User: Which surface does this nanobody cover on its target, a polymerase beta nucleotidyltransferase domain-containing protein from unclassified Deltaproteobacteria?

Target: MDAMKDRFISPETRRSIADMARKRGLSLVVLFGSVAANAARPDSDIDIAVKFGDGDSGLPRILEVQEEISGLFQGREVDLSVLDRADPLFMKKIAEQCEFLYAEPGEAAAFLLTAFRRYQDHRKYLDMEREFAADYVKRIAS

Starting binder: DVQLVESGGGLVQPGGSLRLSCAASESGFIGHGMAWYRQGPGEQRELVAVILNGDQTYYADSVKGRFTISRDNAKNMVYLLMSNLRPEDTAVYYCNRFLRGPWGQGTQVTVSS

Co-folded model of the target and the binder:
Amino acid sequence: MDAMKDRFISPETRRSIADMARKRGLSLVVLFGSVAANAARPDSDIDIAVKFGDGDSGLPRILEVQEEISGLFQGREVDLSVLDRADPLFMKKIAEQCEFLYAEPGEAAAFLLTAFRRYQDHRKYLDMEREFAADYVKRIAS
Amino acid sequence: DVQLVESGGGLVQPGGSLRLSCAASESGFIGHGMAWYRQGPGEQRELVAVILNGDQTYYADSVKGRFTISRDNAKNMVYLLMSNLRPEDTAVYYCNRFLRGPWGQGTQVTVSS
């Protein structure tokens, strides 16, 4: 399983991601989804989320990051997301099965703590969505 | 559904050590971040430590330098090694996949002279 993740992200690519993050002012670069979970197929997209250190996630900066990071994963599609204003469900999706490719001091811990706090605050809502989805499946199956 | 059972709690003197264990019923936590949480009397549950699938680890400031989270995927185990324990570490400790419920019974740690 770890060998499959190495096929997606080599040590050289990890170094290049860190260099890009410093150059572009990113405070976090987070791998998530099937690659981070060691569940990727050979043709899986690479799911990456980023956070800008100054909070300025305007479209021009996002596009620059997209172009550079796509070039680091030759022949693979990179699905780029921005962590600024991620809703609780998306933040949970990222945080529960992730790996940090780059993090400024304290940023990774802060992200995980924030994800936990939002999860704890919205736990009733998230549990209700799970129950609703299960009830819906039962209804359409009957 | 993965069942996780915490153990290793007990009564210990300040400055002492304990190792908590978290056993999964099967390999259902591989690919997932794992976390230890704690809840003291009348308090909200607090995140203590996280270990990610790639073995990156993160700690609450209150325990950094004193606690160590680790995992053994071959044995379906997660551990929390607690050193230099303080009375404020007294709590029920819970293990789970990060950001997943429901919660188990936990294991009580009591630090008292």

Reply: It covers a largely hydrophobic helix face, target A108 to R123, and the neighboring stretch from K92 to F100, which ends in a strand. Numbering is sequential along each chain, with no antibody scheme. All structures and binding outcomes here are predicted, not measured. Each design is compared with the parent, the best so far.

User: Binder L99, in CDR3, nestles among target K92, A115, F116 and Y119. Briefly: L99W and predicted binding?

Reply: Impairs it severely. No reliable pose emerges, so there are no contacts to interpret, though tryptophan may simply be too large.

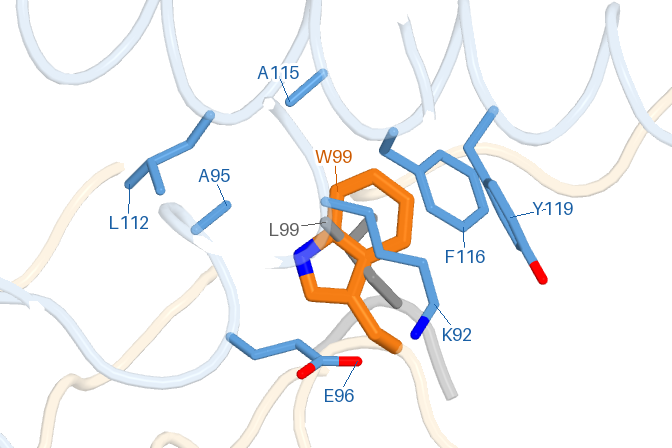
L99W near target K92, F116 and Y119, with the old side chain gray, the new one orange and target residues blue. These views use one predicted model apiece and draw its polar contacts as dashes; only those that persist from model to model count as bonds in the text.

User: Binder Y58, in CDR2, lies against target F100, A108, A109 and L112. Is Y58I worth pursuing?

Reply: Not for binding; the prediction is about unchanged. Isoleucine misses F100 but keeps the others, so a smaller hydrophobic group seems adequate.

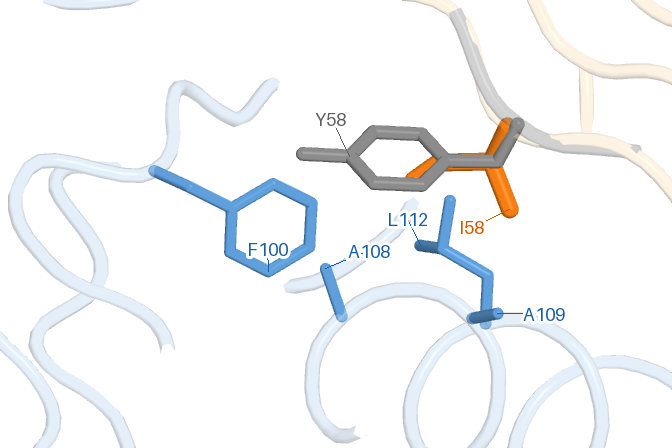
Y58I with target F100, A108, A109 and L112.

User: Is Y58W, a larger ring on that same patch, an upgrade?

Reply: No, a predicted downgrade. Tryptophan touches target A109, L112 and L113 but leaves F100 and A108. Binder L47 and V50 also lose their contacts with L113 and L112, which suggests crowding.

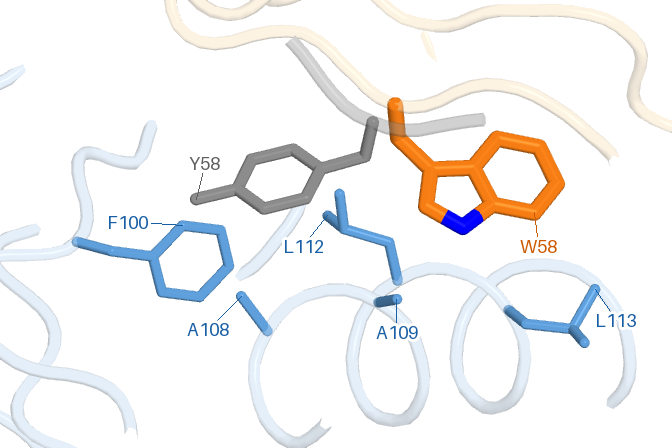
Y58W with target F100, A109, L112 and L113.

User: Binder G31, in CDR1, hydrogen-bonds through its backbone to target Q97, and L99 occupies its niche by F116. Up, down, or flat: predicted binding after G31L/L99I?

Reply: Far down. I99 keeps leucine's partners, but L31 finds no lasting contact. Binder H32 also leaves Q97, and binder G33 loses its backbone bond to target E96. CDR1 may need glycine's flexibility, though neither mutation is tested alone.

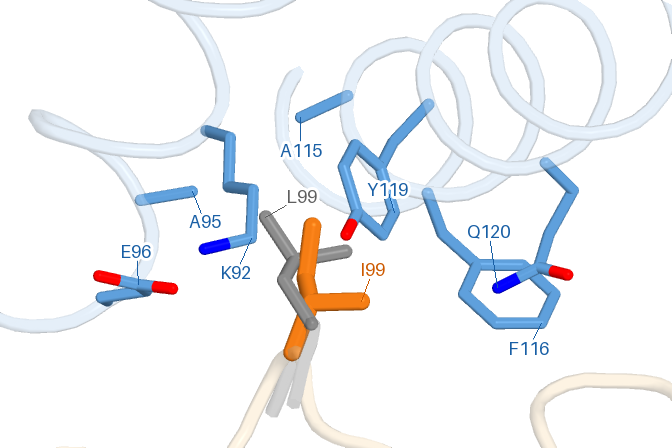
L99I with target K92, A115, F116 and Y119.

User: Binder V50, in CDR2, touches target L112, while L99 lies against F116 and Y119. What does V50I/L99R do to predicted binding?

Reply: Impairs it badly. The nanobody docks differently, with I50 on target L59 and R99 at target Q66 and S70. A positive charge plausibly suits the hydrophobic niche beside K92 poorly, but V50I could contribute.

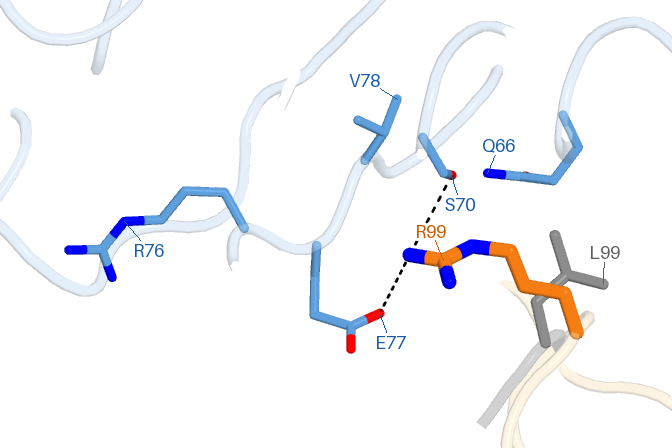
L99R near target Q66 and S70, with the old binder laid onto the new pose.

User: Back at binder Y58, over target F100, A108, A109 and L112, is Y58V worth pursuing?

Reply: Not for binding, which is predicted to stay much the same. Like isoleucine, valine keeps all but F100, so a ring appears optional.

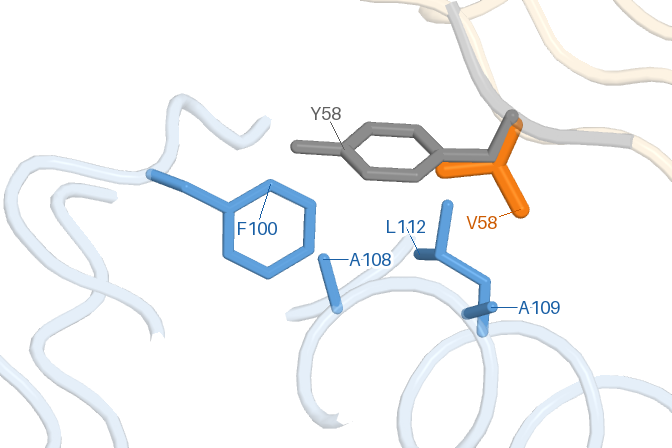
Y58V with target F100, A108, A109 and L112.

User: Is Y58F, which removes only the hydroxyl from the ring on that patch, an upgrade?

Reply: Yes, a predicted upgrade, and it becomes the parent. The partners are unchanged, so contacts alone don't explain it. Perhaps this nonpolar patch prefers no hydroxyl, and phenylalanine sheds it while still reaching target F100, unlike isoleucine or valine.

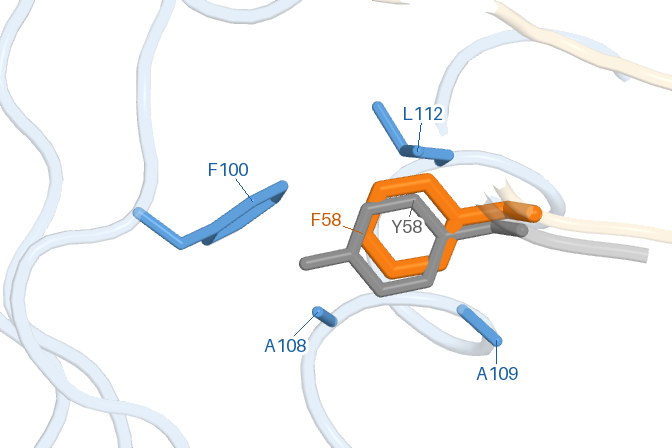
Y58F with target F100, A108, A109 and L112.

User: Binder N53, in CDR2, hydrogen-bonds to the backbone of target A36. Up, down, or flat for N53R?

Reply: Sharply down, by prediction. Arginine rests against target N38 instead, and binder G31 and G33 lose their bonds to Q97 and E96. The long side chain probably cannot make the short-range bond and unsettles CDR1.

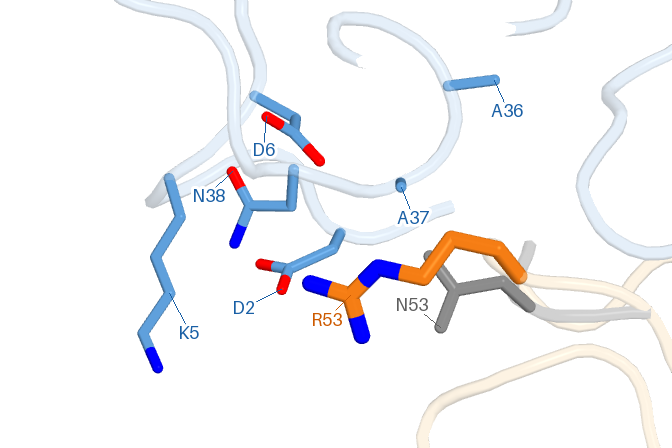
N53R with target A36, A37 and N38.

User: Binder Q56, in CDR2, leans on target F100 and hydrogen-bonds to its backbone. Briefly: Q56Y and predicted binding?

Reply: Impairs it. Tyrosine touches target F100, A108 and L112 and bonds to the backbone of A109 instead. Binder F58 loses F100 and A108, so the rings seem to compete for one patch.

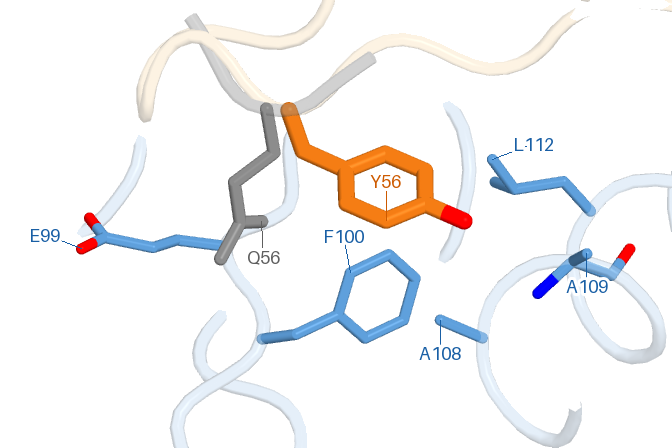
Q56Y with target F100, A108, A109 and L112.

User: In CDR3, binder L99 fills its niche by target F116, and G101 grazes target Y119. Is L99Y/G101W worth pursuing?

Reply: No, it is predicted to bind far worse. The pose changes, with Y99 against target L63, Q66, E67 and S70, and W101 without a stable partner. Either ring could be too bulky for the original site.

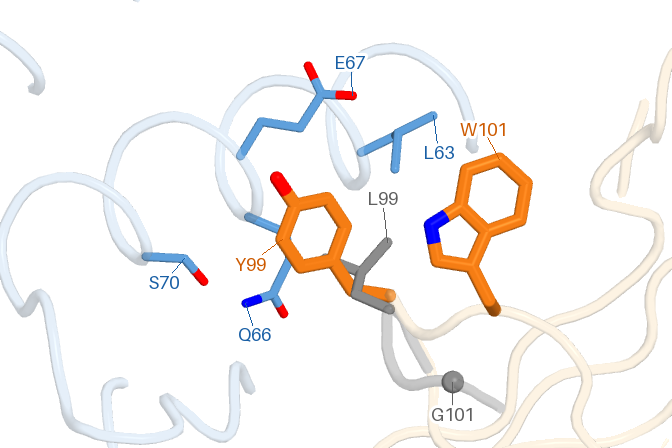
L99Y/G101W near target L63, Q66, E67 and S70, with the old binder laid onto the new pose.

User: Binder L99 still sits among target K92, A115, F116 and Y119. Is L99W an upgrade now that the parent carries Y58F?

Reply: No, a large predicted downgrade, again without a trustworthy pose. The change in CDR2 apparently makes no room for tryptophan here.

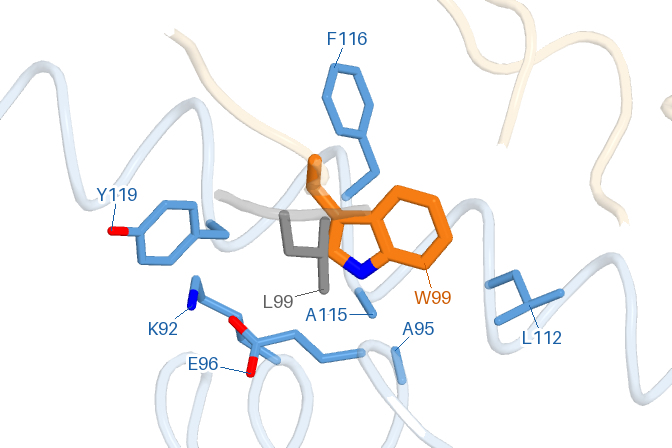
L99W with target K92, A115, F116 and Y119.

User: Binder G101 only brushes target Y119. Up, down, or flat: predicted binding after G101D?

Reply: Up, so the parent is now Y58F/G101D. Aspartate hydrogen-bonds to Y119 and forms a salt bridge with target R123. That arginine also lies near binder R45, so a negative charge probably eases an otherwise positive corner.

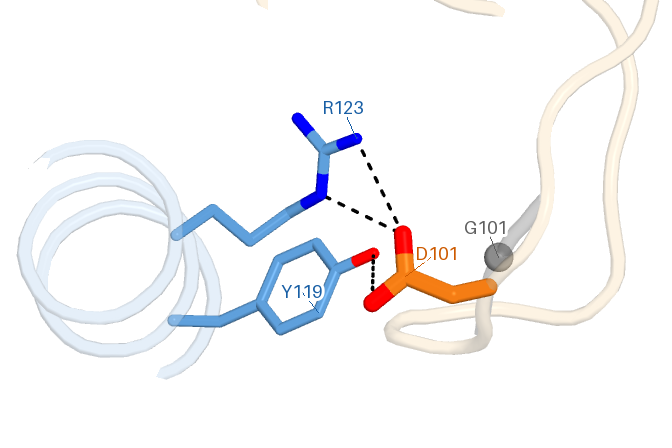
G101D with target Y119 and R123.

User: Binder H32, in CDR1, starts out touching target E96 and Q97, with a hydrogen bond to the E96 backbone. How does H32V affect predicted binding?

Reply: No real effect. Valine keeps only Q97, suggesting that histidine's hold on E96 adds little.

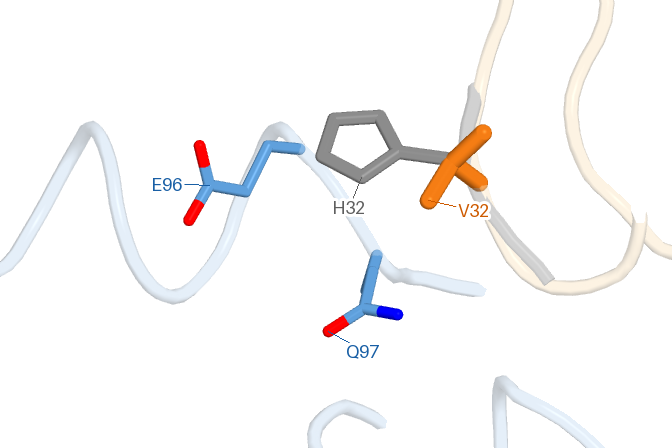
H32V with target E96 and Q97.

User: Binder L52, in CDR2, touches target C98 and F100, and binder F98, in CDR3, touches target A95, L112 and F116. Is L52N/F98I worth pursuing?

Reply: Not for binding; it is predicted to be about level. N52 leaves F100 but hydrogen-bonds to the C98 backbone, and binder N53 trades its A36 bond for backbone pairing with C98. I98 keeps only A95, so polar gains may offset lost hydrophobic contact.

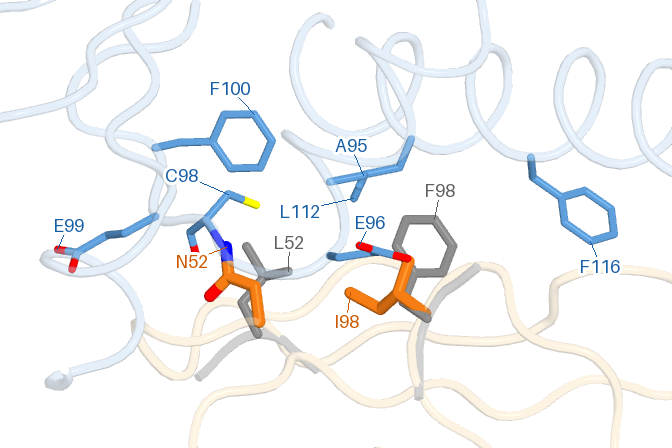
L52N/F98I with target A95, C98, F100, L112 and F116.

User: Binder G33 pairs backbone to backbone with target E96. Is G33Q an upgrade?

Reply: No, a downgrade in the prediction. Glutamine bonds to the backbones of target A95, E96 and C98, but the original pairing goes, as do binder H32's contact with Q97 and N53's bond to A36. Fitting a side chain here probably displaces its neighbors.

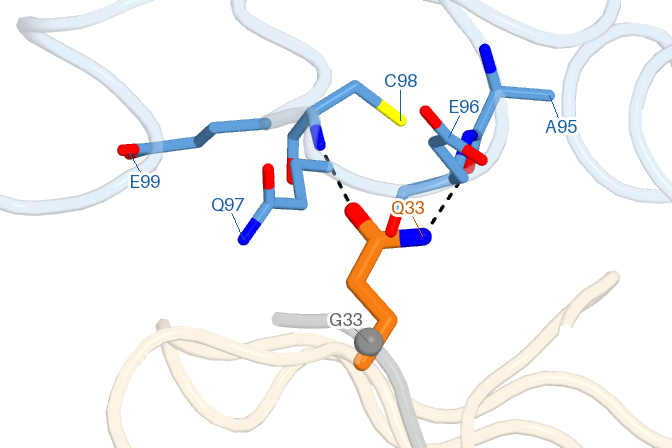
G33Q with target A95, E96, Q97 and C98.

User: Besides G33 on target E96, the parent has D101 engaging target Y119 and R123. Up, down, or flat for G33N/D101L?

Reply: Predicted binding goes down. N33 keeps the pairing and adds bonds to the A95 and E96 backbones, while L101 hardly reaches Y119. The lost salt bridge is a likely cost, though G33N may share the blame.

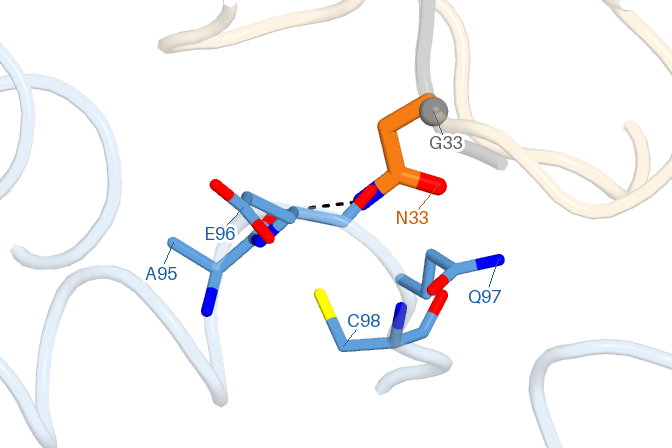
G33N with target A95, E96, Q97 and C98.

User: Binder F58 covers the patch by target F100, and L99 sits in its niche, now with a backbone hydrogen bond to target K92. Briefly: F58Y/L99I and predicted binding?

Reply: Impairs it. Both keep their neighbors, but the K92 bond disappears and binder D101 lies less snugly against R123. Restoring the hydroxyl undoes an earlier gain, so isoleucine's own effect is uncertain.

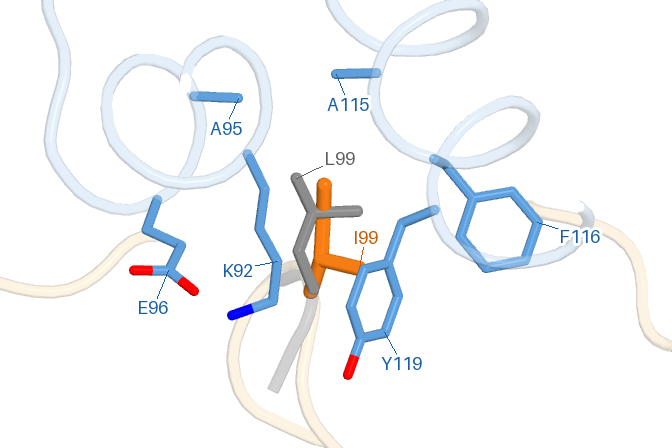
L99I with target K92, A115, F116 and Y119.

User: Binder L52 touches target C98 and F100, and N53 bonds to the backbone of target A36. Is L52N/N53T worth pursuing?

Reply: Yes, it is predicted to bind better and becomes the parent. N52 hydrogen-bonds to the C98 backbone. T53 keeps the A36 bond, touches target Q97, bonds to C98 through side chain and backbone, and reaches target K5 with its backbone. Short polar residues seem to suit this strand edge, though the credit belongs to the pair.

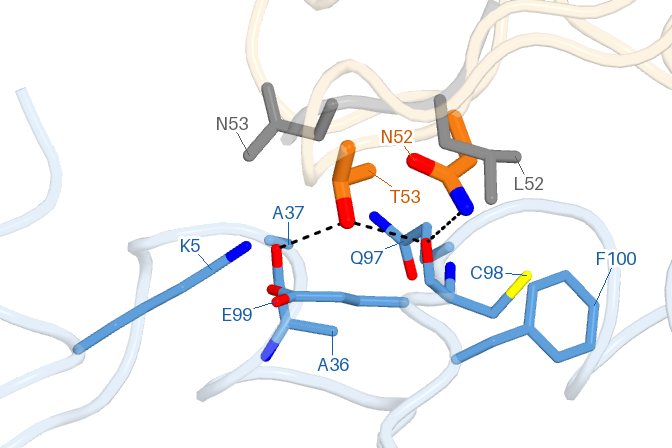
L52N/N53T with target K5, A36, Q97 and C98.

User: Which design is best overall?

Reply: L52N/N53T/Y58F/G101D, predicted to bind far better than the start, with a confidently modelled interface.

Final binder: DVQLVESGGGLVQPGGSLRLSCAASESGFIGHGMAWYRQGPGEQRELVAVINTGDQTFYADSVKGRFTISRDNAKNMVYLLMSNLRPEDTAVYYCNRFLRDPWGQGTQVTVSS

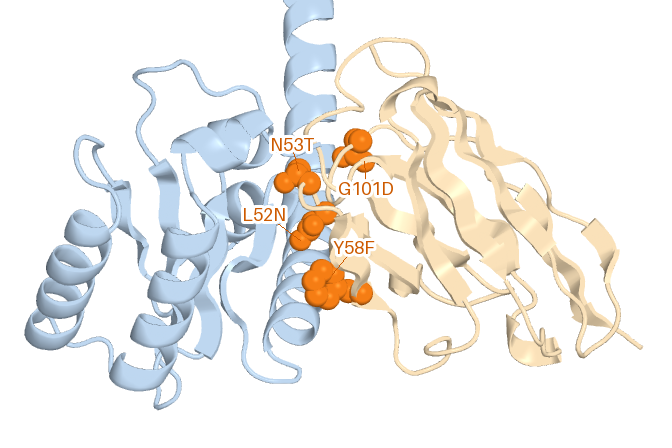
The whole final complex, target pale blue and binder pale orange, with side chains that differ from the start as orange spheres.

User: What does this target want from a binder?

Reply: The predictions favor well-fitted hydrophobic residues along the helix. Binder Y37, L47, V50 and F98 together cover target L112, L113 and F116. Phenylalanine does best at binder 58, and leucine at 99, where every design with a replacement fares worse, although only tryptophan is tested alone.

Around that core, they favor short polar side chains: binder N52 and T53 against the backbone of target C98 and A36, and D101 facing target Y119 and R123. They also favor keeping binder Q56 and the glycines at 31 and 33, while 32 tolerates valine.

They disfavor tryptophan at binder 58 or 99, tyrosine at 56, arginine at 53 and glutamine at 33. Extra contacts do not seem to help when they cost neighboring residues their own.